The target is the plasmid stabilization system protein from Campylobacter.

Target sequence: MNIKFSERFHQNLDEILAFIAKDSIEKAVKFRDELYEKISGAAFMPRRFRKNGLTANDNIRDLIFKGYVVIFEISDENIEILGIYKNNLWQKP

Starting nanobody, numbered sequentially along the chain: QVQLQESGGGLVQAGGSLRLSCTTSGFSSSSYVMSWFRQAPGEEREFVGAIASRGGKTYYADSVKGRFTISRDNAKNTFYLQMNSLKTEDTAVYYCAALSVRISEDEGYAYWGQGTQVTVSS

Here is the predicted structure of the unmutated complex.
Amino acid sequence: MNIKFSERFHQNLDEILAFIAKDSIEKAVKFRDELYEKISGAAFMPRRFRKNGLTANDNIRDLIFKGYVVIFEISDENIEILGIYKNNLWQKP
Amino acid sequence: QVQLQESGGGLVQAGGSLRLSCTTSGFSSSSYVMSWFRQAPGEEREFVGAIASRGGKTYYADSVKGRFTISRDNAKNTFYLQMNSLKTEDTAVYYCAALSVRISEDEGYAYWGQGTQVTVSS
């Protein structure tokens, strides 16, 4: 199962890493490395992850990581990482 | 091979201005978060500011906000730190650093320059 990363995900992560680097560049590197490791695990049995509550698409799933939500879509041969957002940005009333 | 070189440091009087440059080679600058740090003798390295690789959003430490501006020129693979209204407390060695947004096979997912001295006299 192949993992594809959208440009939107890279834009989201870019801003998150710049924000973390304010505290420590070492922490930003660690965050990035752990995040990609967690995402690589999503290729194994990806339907075990929670369905995204903001869409009617059962193929869109949430991966929770350190107060962020990684949104991905399952297709026949791939998962596509659509974005990463701070947890509360997707739960507006 | 990623390399970063700072330049533009020197001696300046309080209230003055100075522009630092960080020239990069061995990578596309559009793929890296670029940051400036500084270190005074006997102190820990302190964050100064950062610029996101895409979109150009900037972040600054409270101590420099409003006085320092980060920018980039992708055609020259160069990042700038414009320092205005300099204070004696700004005296330090200034370092640029690069952090890849993407996973890389290279060792050292963060790269540092050698530093440039800024001295602000009263």

Every structure and outcome here is a computed prediction about the interface, and none has been checked by experiment.

We begin with S53T, in the nanobody's CDR2, and predicted affinity is higher. Serine hydrogen-bonds to target D14 through both side chain and backbone, while threonine keeps only the backbone bond. Meanwhile, binder R54 takes over from binder V33 in packing against D14. The extra methyl group may settle the loop differently, though the contacts don't clearly explain the gain. This design becomes the template, the best so far, on which further changes are made.

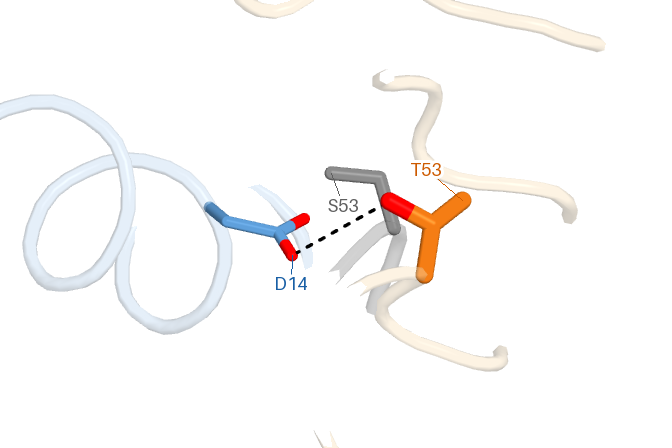
S53T beside target D14, with the old side chain in gray, the new one in orange and the target in blue. In every panel, a dashed line is a polar contact in that particular model; the text follows the consensus of the predictions, so the two can differ.

Next come Y59P in CDR2 and V101W in CDR3. Predicted affinity is far lower, and the nanobody has no reliable placement. In the template, Y59 rests on target A18 and F19, while V101 packs against target L13 and D14 and makes a backbone hydrogen bond to target Y36. Proline removes an aromatic ring and constrains the backbone, and tryptophan needs much more room than valine. Either could be responsible, and we keep neither.

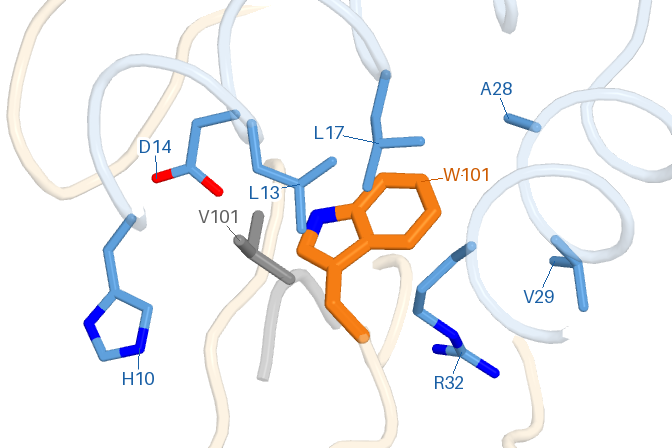
V101W among target H10, L13, D14, L17 and R32.

With Y32W, in CDR1, predicted affinity is about the same. Both rings only graze target D14, so the larger one seems to have little to grip. Elsewhere, binder R54 gains packing on target E7 and binder V101 on target L17, but binder R102 loses its salt bridge to E7. The template keeps tyrosine.

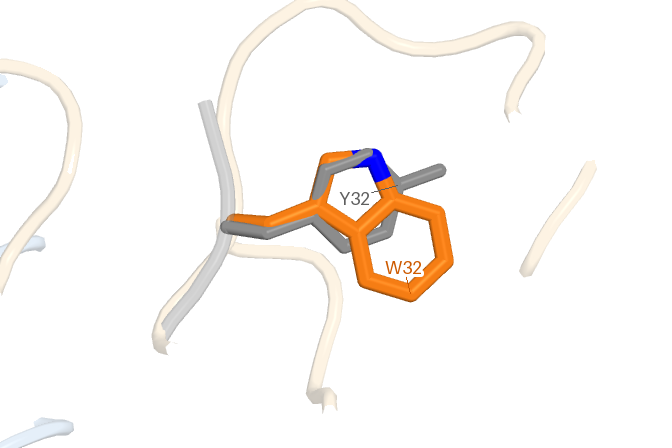
Y32W, with no target residue near enough to be drawn.

Now take V101L on its own. It makes predicted affinity much lower, and no dependable complex emerges. Leucine is hydrophobic like valine and only one carbon larger, but it branches farther from the backbone. The likely reading is that the space against target L13 and D14 is selective for shape, and suits a short side chain. Valine stays.

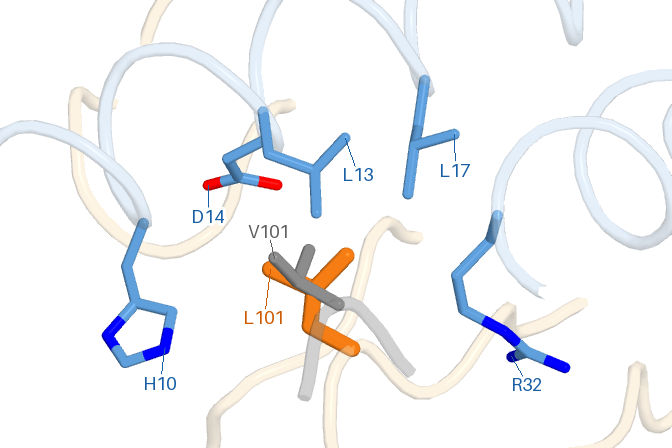
V101L with target H10, L13, D14, L17 and R32.

Y109P, farther along CDR3, leaves predicted affinity essentially unchanged. Tyrosine merely brushes target R32, whereas proline packs against target V29, and binder V33 regains contact with target D14. However, the neighboring binder residue G108 loses its backbone hydrogen bond to R32. The gains and the loss may cancel, and we don't carry the change forward.

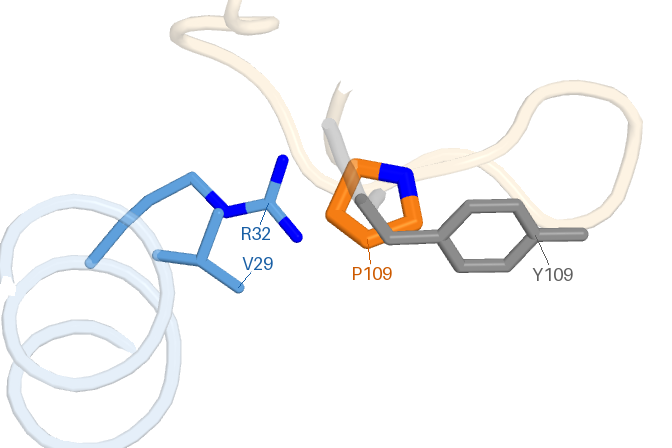
Y109P near target V29 and R32.

The next design has V33E, in CDR1, and its predicted affinity is far lower. Valine lies on target L17 and A18, a nonpolar patch of helix. With glutamate, the nanobody cannot be placed with confidence. Burying a carboxylate here would strip away its water without offering a partner, and the nearby target D14 might repel it too. The template stands.

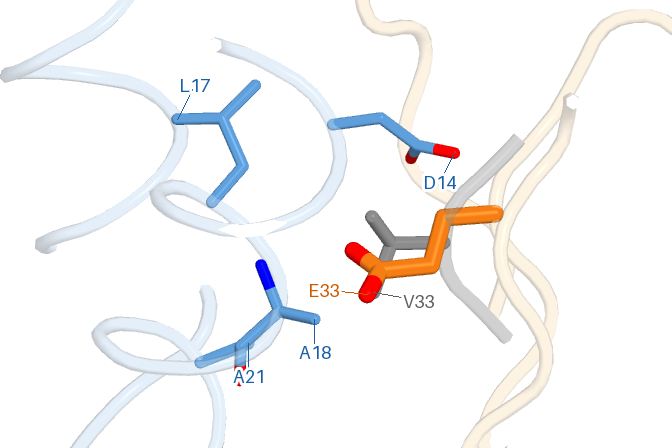
V33E facing target D14, L17, A18 and A21.

Pair G55S in CDR2 with R102T in CDR3, and predicted affinity comes out higher. Glycine has no consistent contact, but serine hydrogen-bonds to target D14 through backbone and side chain, and packs against target E15. At binder position 102, threonine keeps the packing on target H10 and gives up the salt bridge to target E7. Binder R54 now packs on E7, while binder T53 loses its backbone bond to D14. A small hydroxyl is a natural partner for aspartate, although this design cannot separate the two changes. Both enter the template.

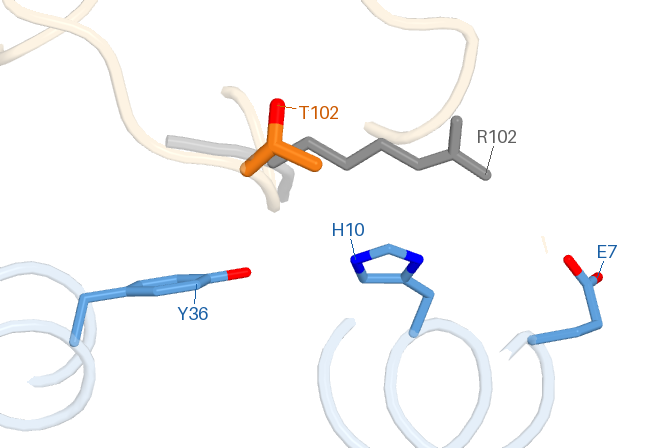
R102T with target E7, H10 and Y36.

For A52Y, in CDR2, predicted affinity is much lower, and the model finds no convincing fit. Alanine's methyl group sits directly against target D14. A tyrosine ring probably cannot squeeze in without pushing the loop away from the aspartate it hydrogen-bonds to. We keep alanine.

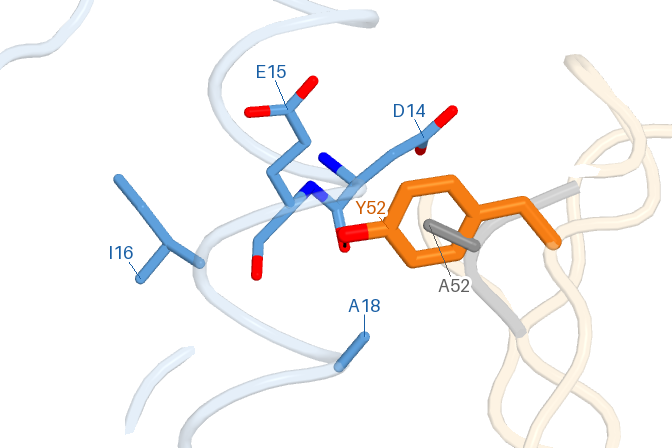
A52Y beside target D14, E15, I16 and A18.

Two CDR3 changes, L99G and G108A, together give far lower predicted affinity and no trustworthy complex. In the template, L99 spans target L17, A28, V29 and R32, and the backbone of G108 bonds to that same arginine. Removing the leucine side chain would leave a gap over a largely hydrophobic surface, while alanine may restrict a turn that glycine allows. We can't tell which matters more, and both are dropped.

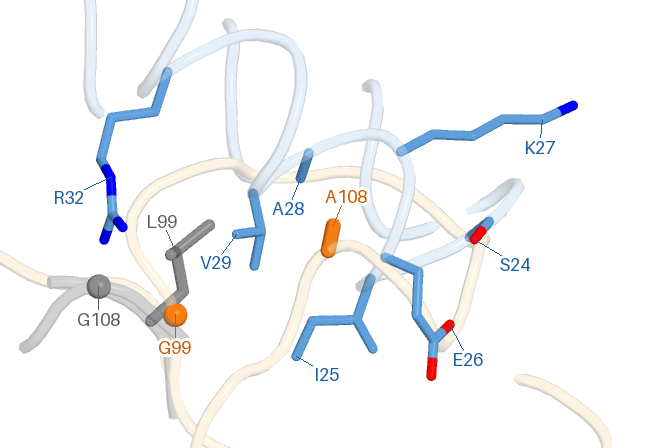
L99G and G108A laid onto the template's pose, with target S24 through V29 and R32.

L99D with Y109F also sends predicted affinity far lower, leaving the nanobody's position uncertain. Aspartate would bring a charge to where leucine covers target L17, A28 and V29. Binder Y109 only skims target V29 and R32, so losing its hydroxyl looks like the milder change, but neither is tested alone. The template is unchanged.

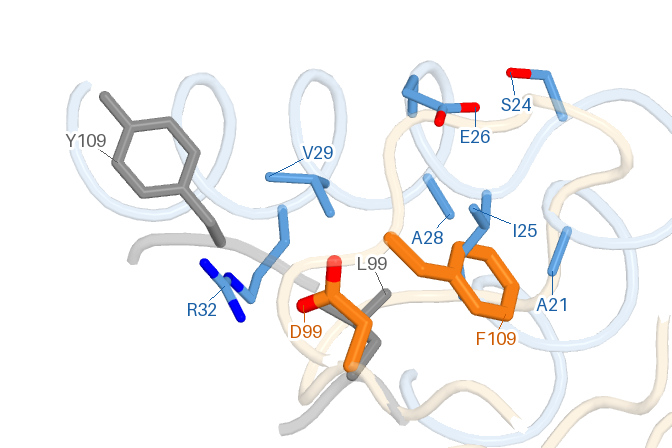
L99D and Y109F laid onto the template's pose, near target A21, I25, A28, V29 and R32.

When Y59K is combined with L99W, predicted affinity is much lower, with no reliable structure to inspect. Lysine replaces the ring on target A18 and F19 with a flexible, charged chain. Tryptophan keeps binder position 99 hydrophobic, but may be too wide for leucine's place between target L17 and V29. Either could spoil the fit, so neither is retained.

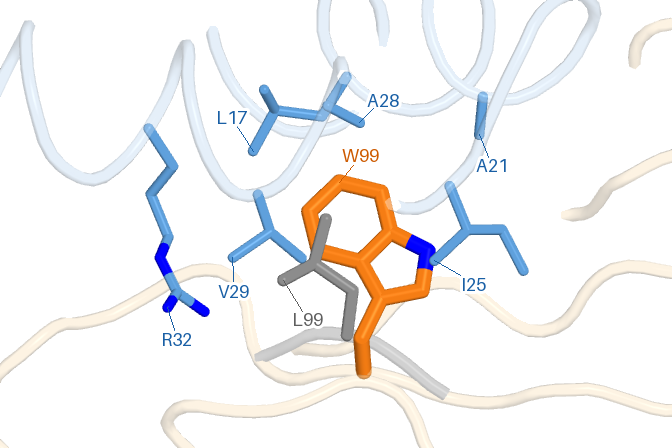
L99W among target L17, A21, I25, A28, V29 and R32.

Then we have V101F and A110Y, both in CDR3. Predicted affinity is far lower, and no clear binding arrangement appears. Each puts a ring where a small side chain already meets the target, valine at target L13 and D14 and alanine at target I25. Crowding is plausible at either site, and would agree with the result for V101L. We stay with the template.

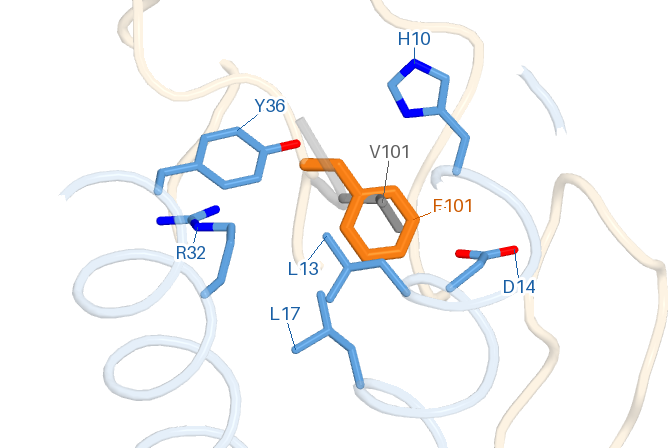
V101F with target H10, L13, D14, L17, R32 and Y36.

Y59R together with V101Y yields much lower predicted affinity as well, without a credible placement. Arginine would put a charge over target A18 and F19, and tyrosine would add bulk beside target L13 and D14. Both are discarded. Every larger residue tried at binder position 101 has come with a steep loss, though only leucine shows that by itself.

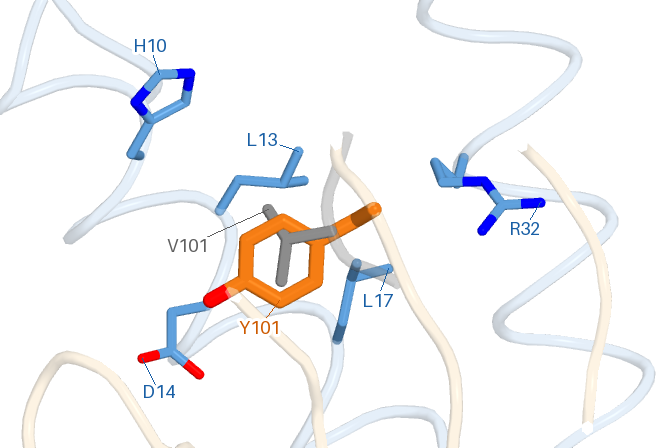
V101Y beside target H10, L13, D14, L17 and R32.

With S31V in CDR1 and A97R at the base of CDR3, predicted affinity is far lower and the complex is poorly defined. The original contacts are faint, serine's with target H10 and D14 and alanine's with target I25, so they don't explain a loss this large. Perhaps a long, charged arginine has no room beside I25. Neither change is kept.

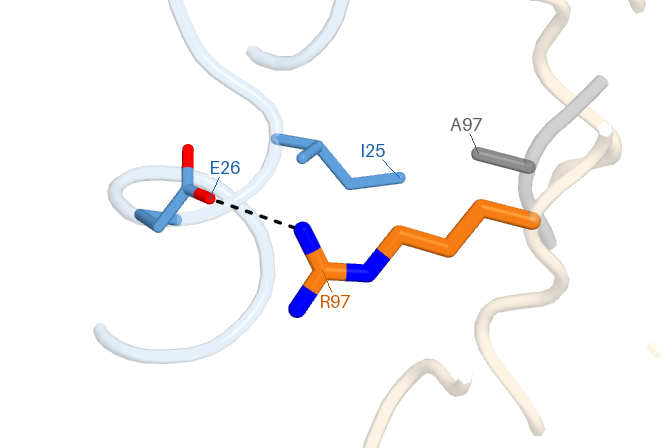
A97R near target I25 and E26.

Now consider Y59W with L99Y. Predicted affinity is lower. Tryptophan keeps target A18 but trades target F19 for E15. Tyrosine retains target L17, A28 and V29, lets go of R32, reaches A21 and I25, and hydrogen-bonds to the backbone of L17. That sounds attractive, yet binder V33 loses its packing on target L17 and A18, and binder R45 loses a salt bridge to target E26. The larger side chains may make their contacts at their neighbors' expense. The template holds.

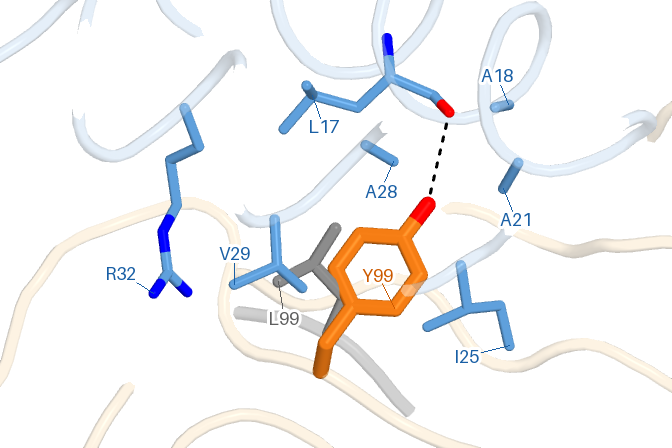
L99Y among target L17, A18, A21, I25, A28, V29 and R32.

R54K in CDR2, along with the reversal T102R, leaves predicted affinity about level. Lysine preserves the salt bridge to target E7, the backbone bond to target D14 and the packing on target Q11, and it packs on D14 in place of target E7 and H10. The restored binder R102 still lies on H10, adding a hydrogen bond to it and a salt bridge to E7. These extra polar contacts bring no net gain, and the pair is set aside.

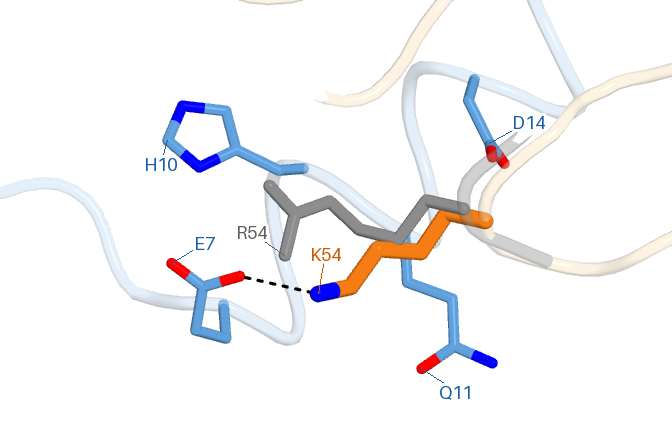
R54K with target E7, H10, Q11 and D14.

Make R54K alone, and predicted affinity is higher. Lysine has the same contacts with target E7, Q11 and D14 as in the previous design. Its slimmer tip may deliver the positive charge with less crowding than arginine's. Since these two designs differ only at binder position 102, we also learn that threonine is favored over arginine there, at least alongside K54. The lysine joins the template.

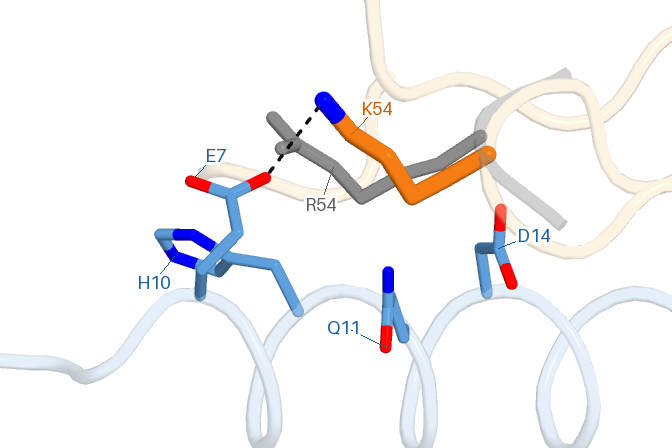
R54K beside target E7, H10, Q11 and D14.

I103Y, in CDR3, makes no real difference to predicted affinity. Isoleucine lies across target R32, D33 and Y36, while tyrosine meets only Y36. Contact between the two rings may make up for the narrower footprint. The template keeps isoleucine.

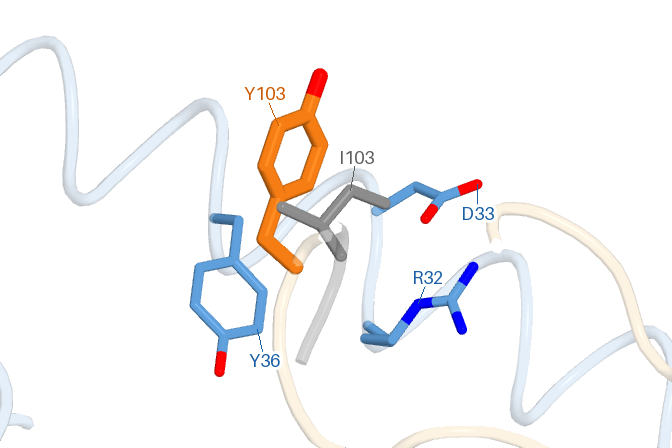
I103Y against target R32, D33 and Y36.

S31D in CDR1 comes paired with L99F in CDR3, and predicted affinity is higher. Phenylalanine holds on to target L17, A28 and V29 and exchanges R32 for A21 and I25. It covers the same nonpolar surface as tyrosine did, with no hydroxyl to accommodate, and binder V33 keeps its packing. Aspartate packs against target D14, which serine hardly reaches, but this brings like charges together. Binder K54 gains contact with target H10, and binder Y59 with target K22, while binder K65 no longer sits close to that lysine's like charge. Lost are the salt bridge from binder R45 to target E26 and the backbone bond from binder V101 to target Y36. The ring is the easier explanation for the gain, but no design isolates it. Both changes are kept.

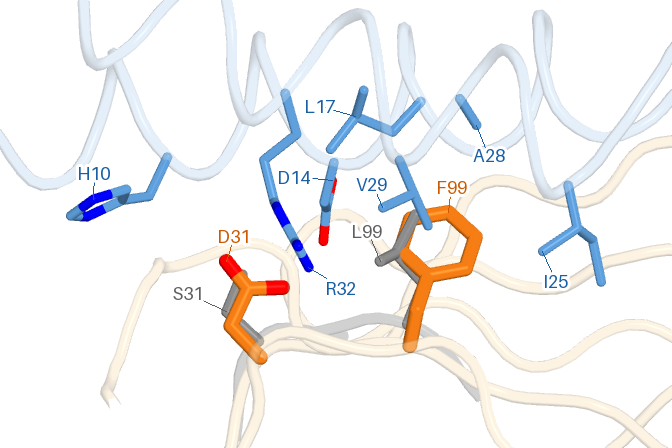
L99F and S31D with target H10, D14, L17, I25, A28, V29 and R32.

That design is the best overall. It carries S31D, S53T, R54K, G55S, L99F and R102T, its interface is confidently modelled, and its predicted affinity is far higher than that of the starting nanobody.

Its sequence is: QVQLQESGGGLVQAGGSLRLSCTTSGFSSSDYVMSWFRQAPGEEREFVGAIATKSGKTYYADSVKGRFTISRDNAKNTFYLQMNSLKTEDTAVYYCAAFSVTISEDEGYAYWGQGTQVTVSS

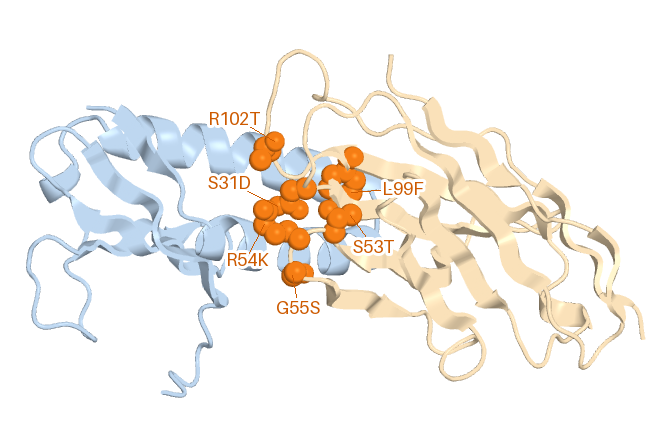
The whole final complex, with the target in pale blue, the binder in pale orange and the side chains that differ from the start as orange spheres.

So what does this target want from a binder? The predictions favor a close hydrophobic cover over target L17, A21, I25, A28 and V29. Binder position 99 is at its center, where leucine serves and phenylalanine appears in the best design. Around it, binder V33 covers target L17 and A18, binder Y59 lies on target A18, F19 and K22, and the framework residues F37 and W112 meet target I25. The backbone of binder S100 and G108 holds target R32.

On the polar side, the predictions favor CDR2 hydrogen bonds to target D14, supplied in the best design by a small serine at 55 and the backbone at 54. They prefer lysine at 54 to pair with target E7, accompanied by threonine at 102 against target H10. Binder positions 32, 103 and 109 tolerate the changes tried, without benefit.

What they disfavor most clearly is extra bulk in place of binder A52 or V101, and a negative charge in place of binder V33. Designs that replace binder Y59, or put glycine, aspartate, tryptophan or tyrosine at 99, also have lower predicted affinity, though always with a second change present. The favored binder stays small where the fit is tight, keeps charge off the hydrophobic patch, and saves its polar partners for target E7 and D14.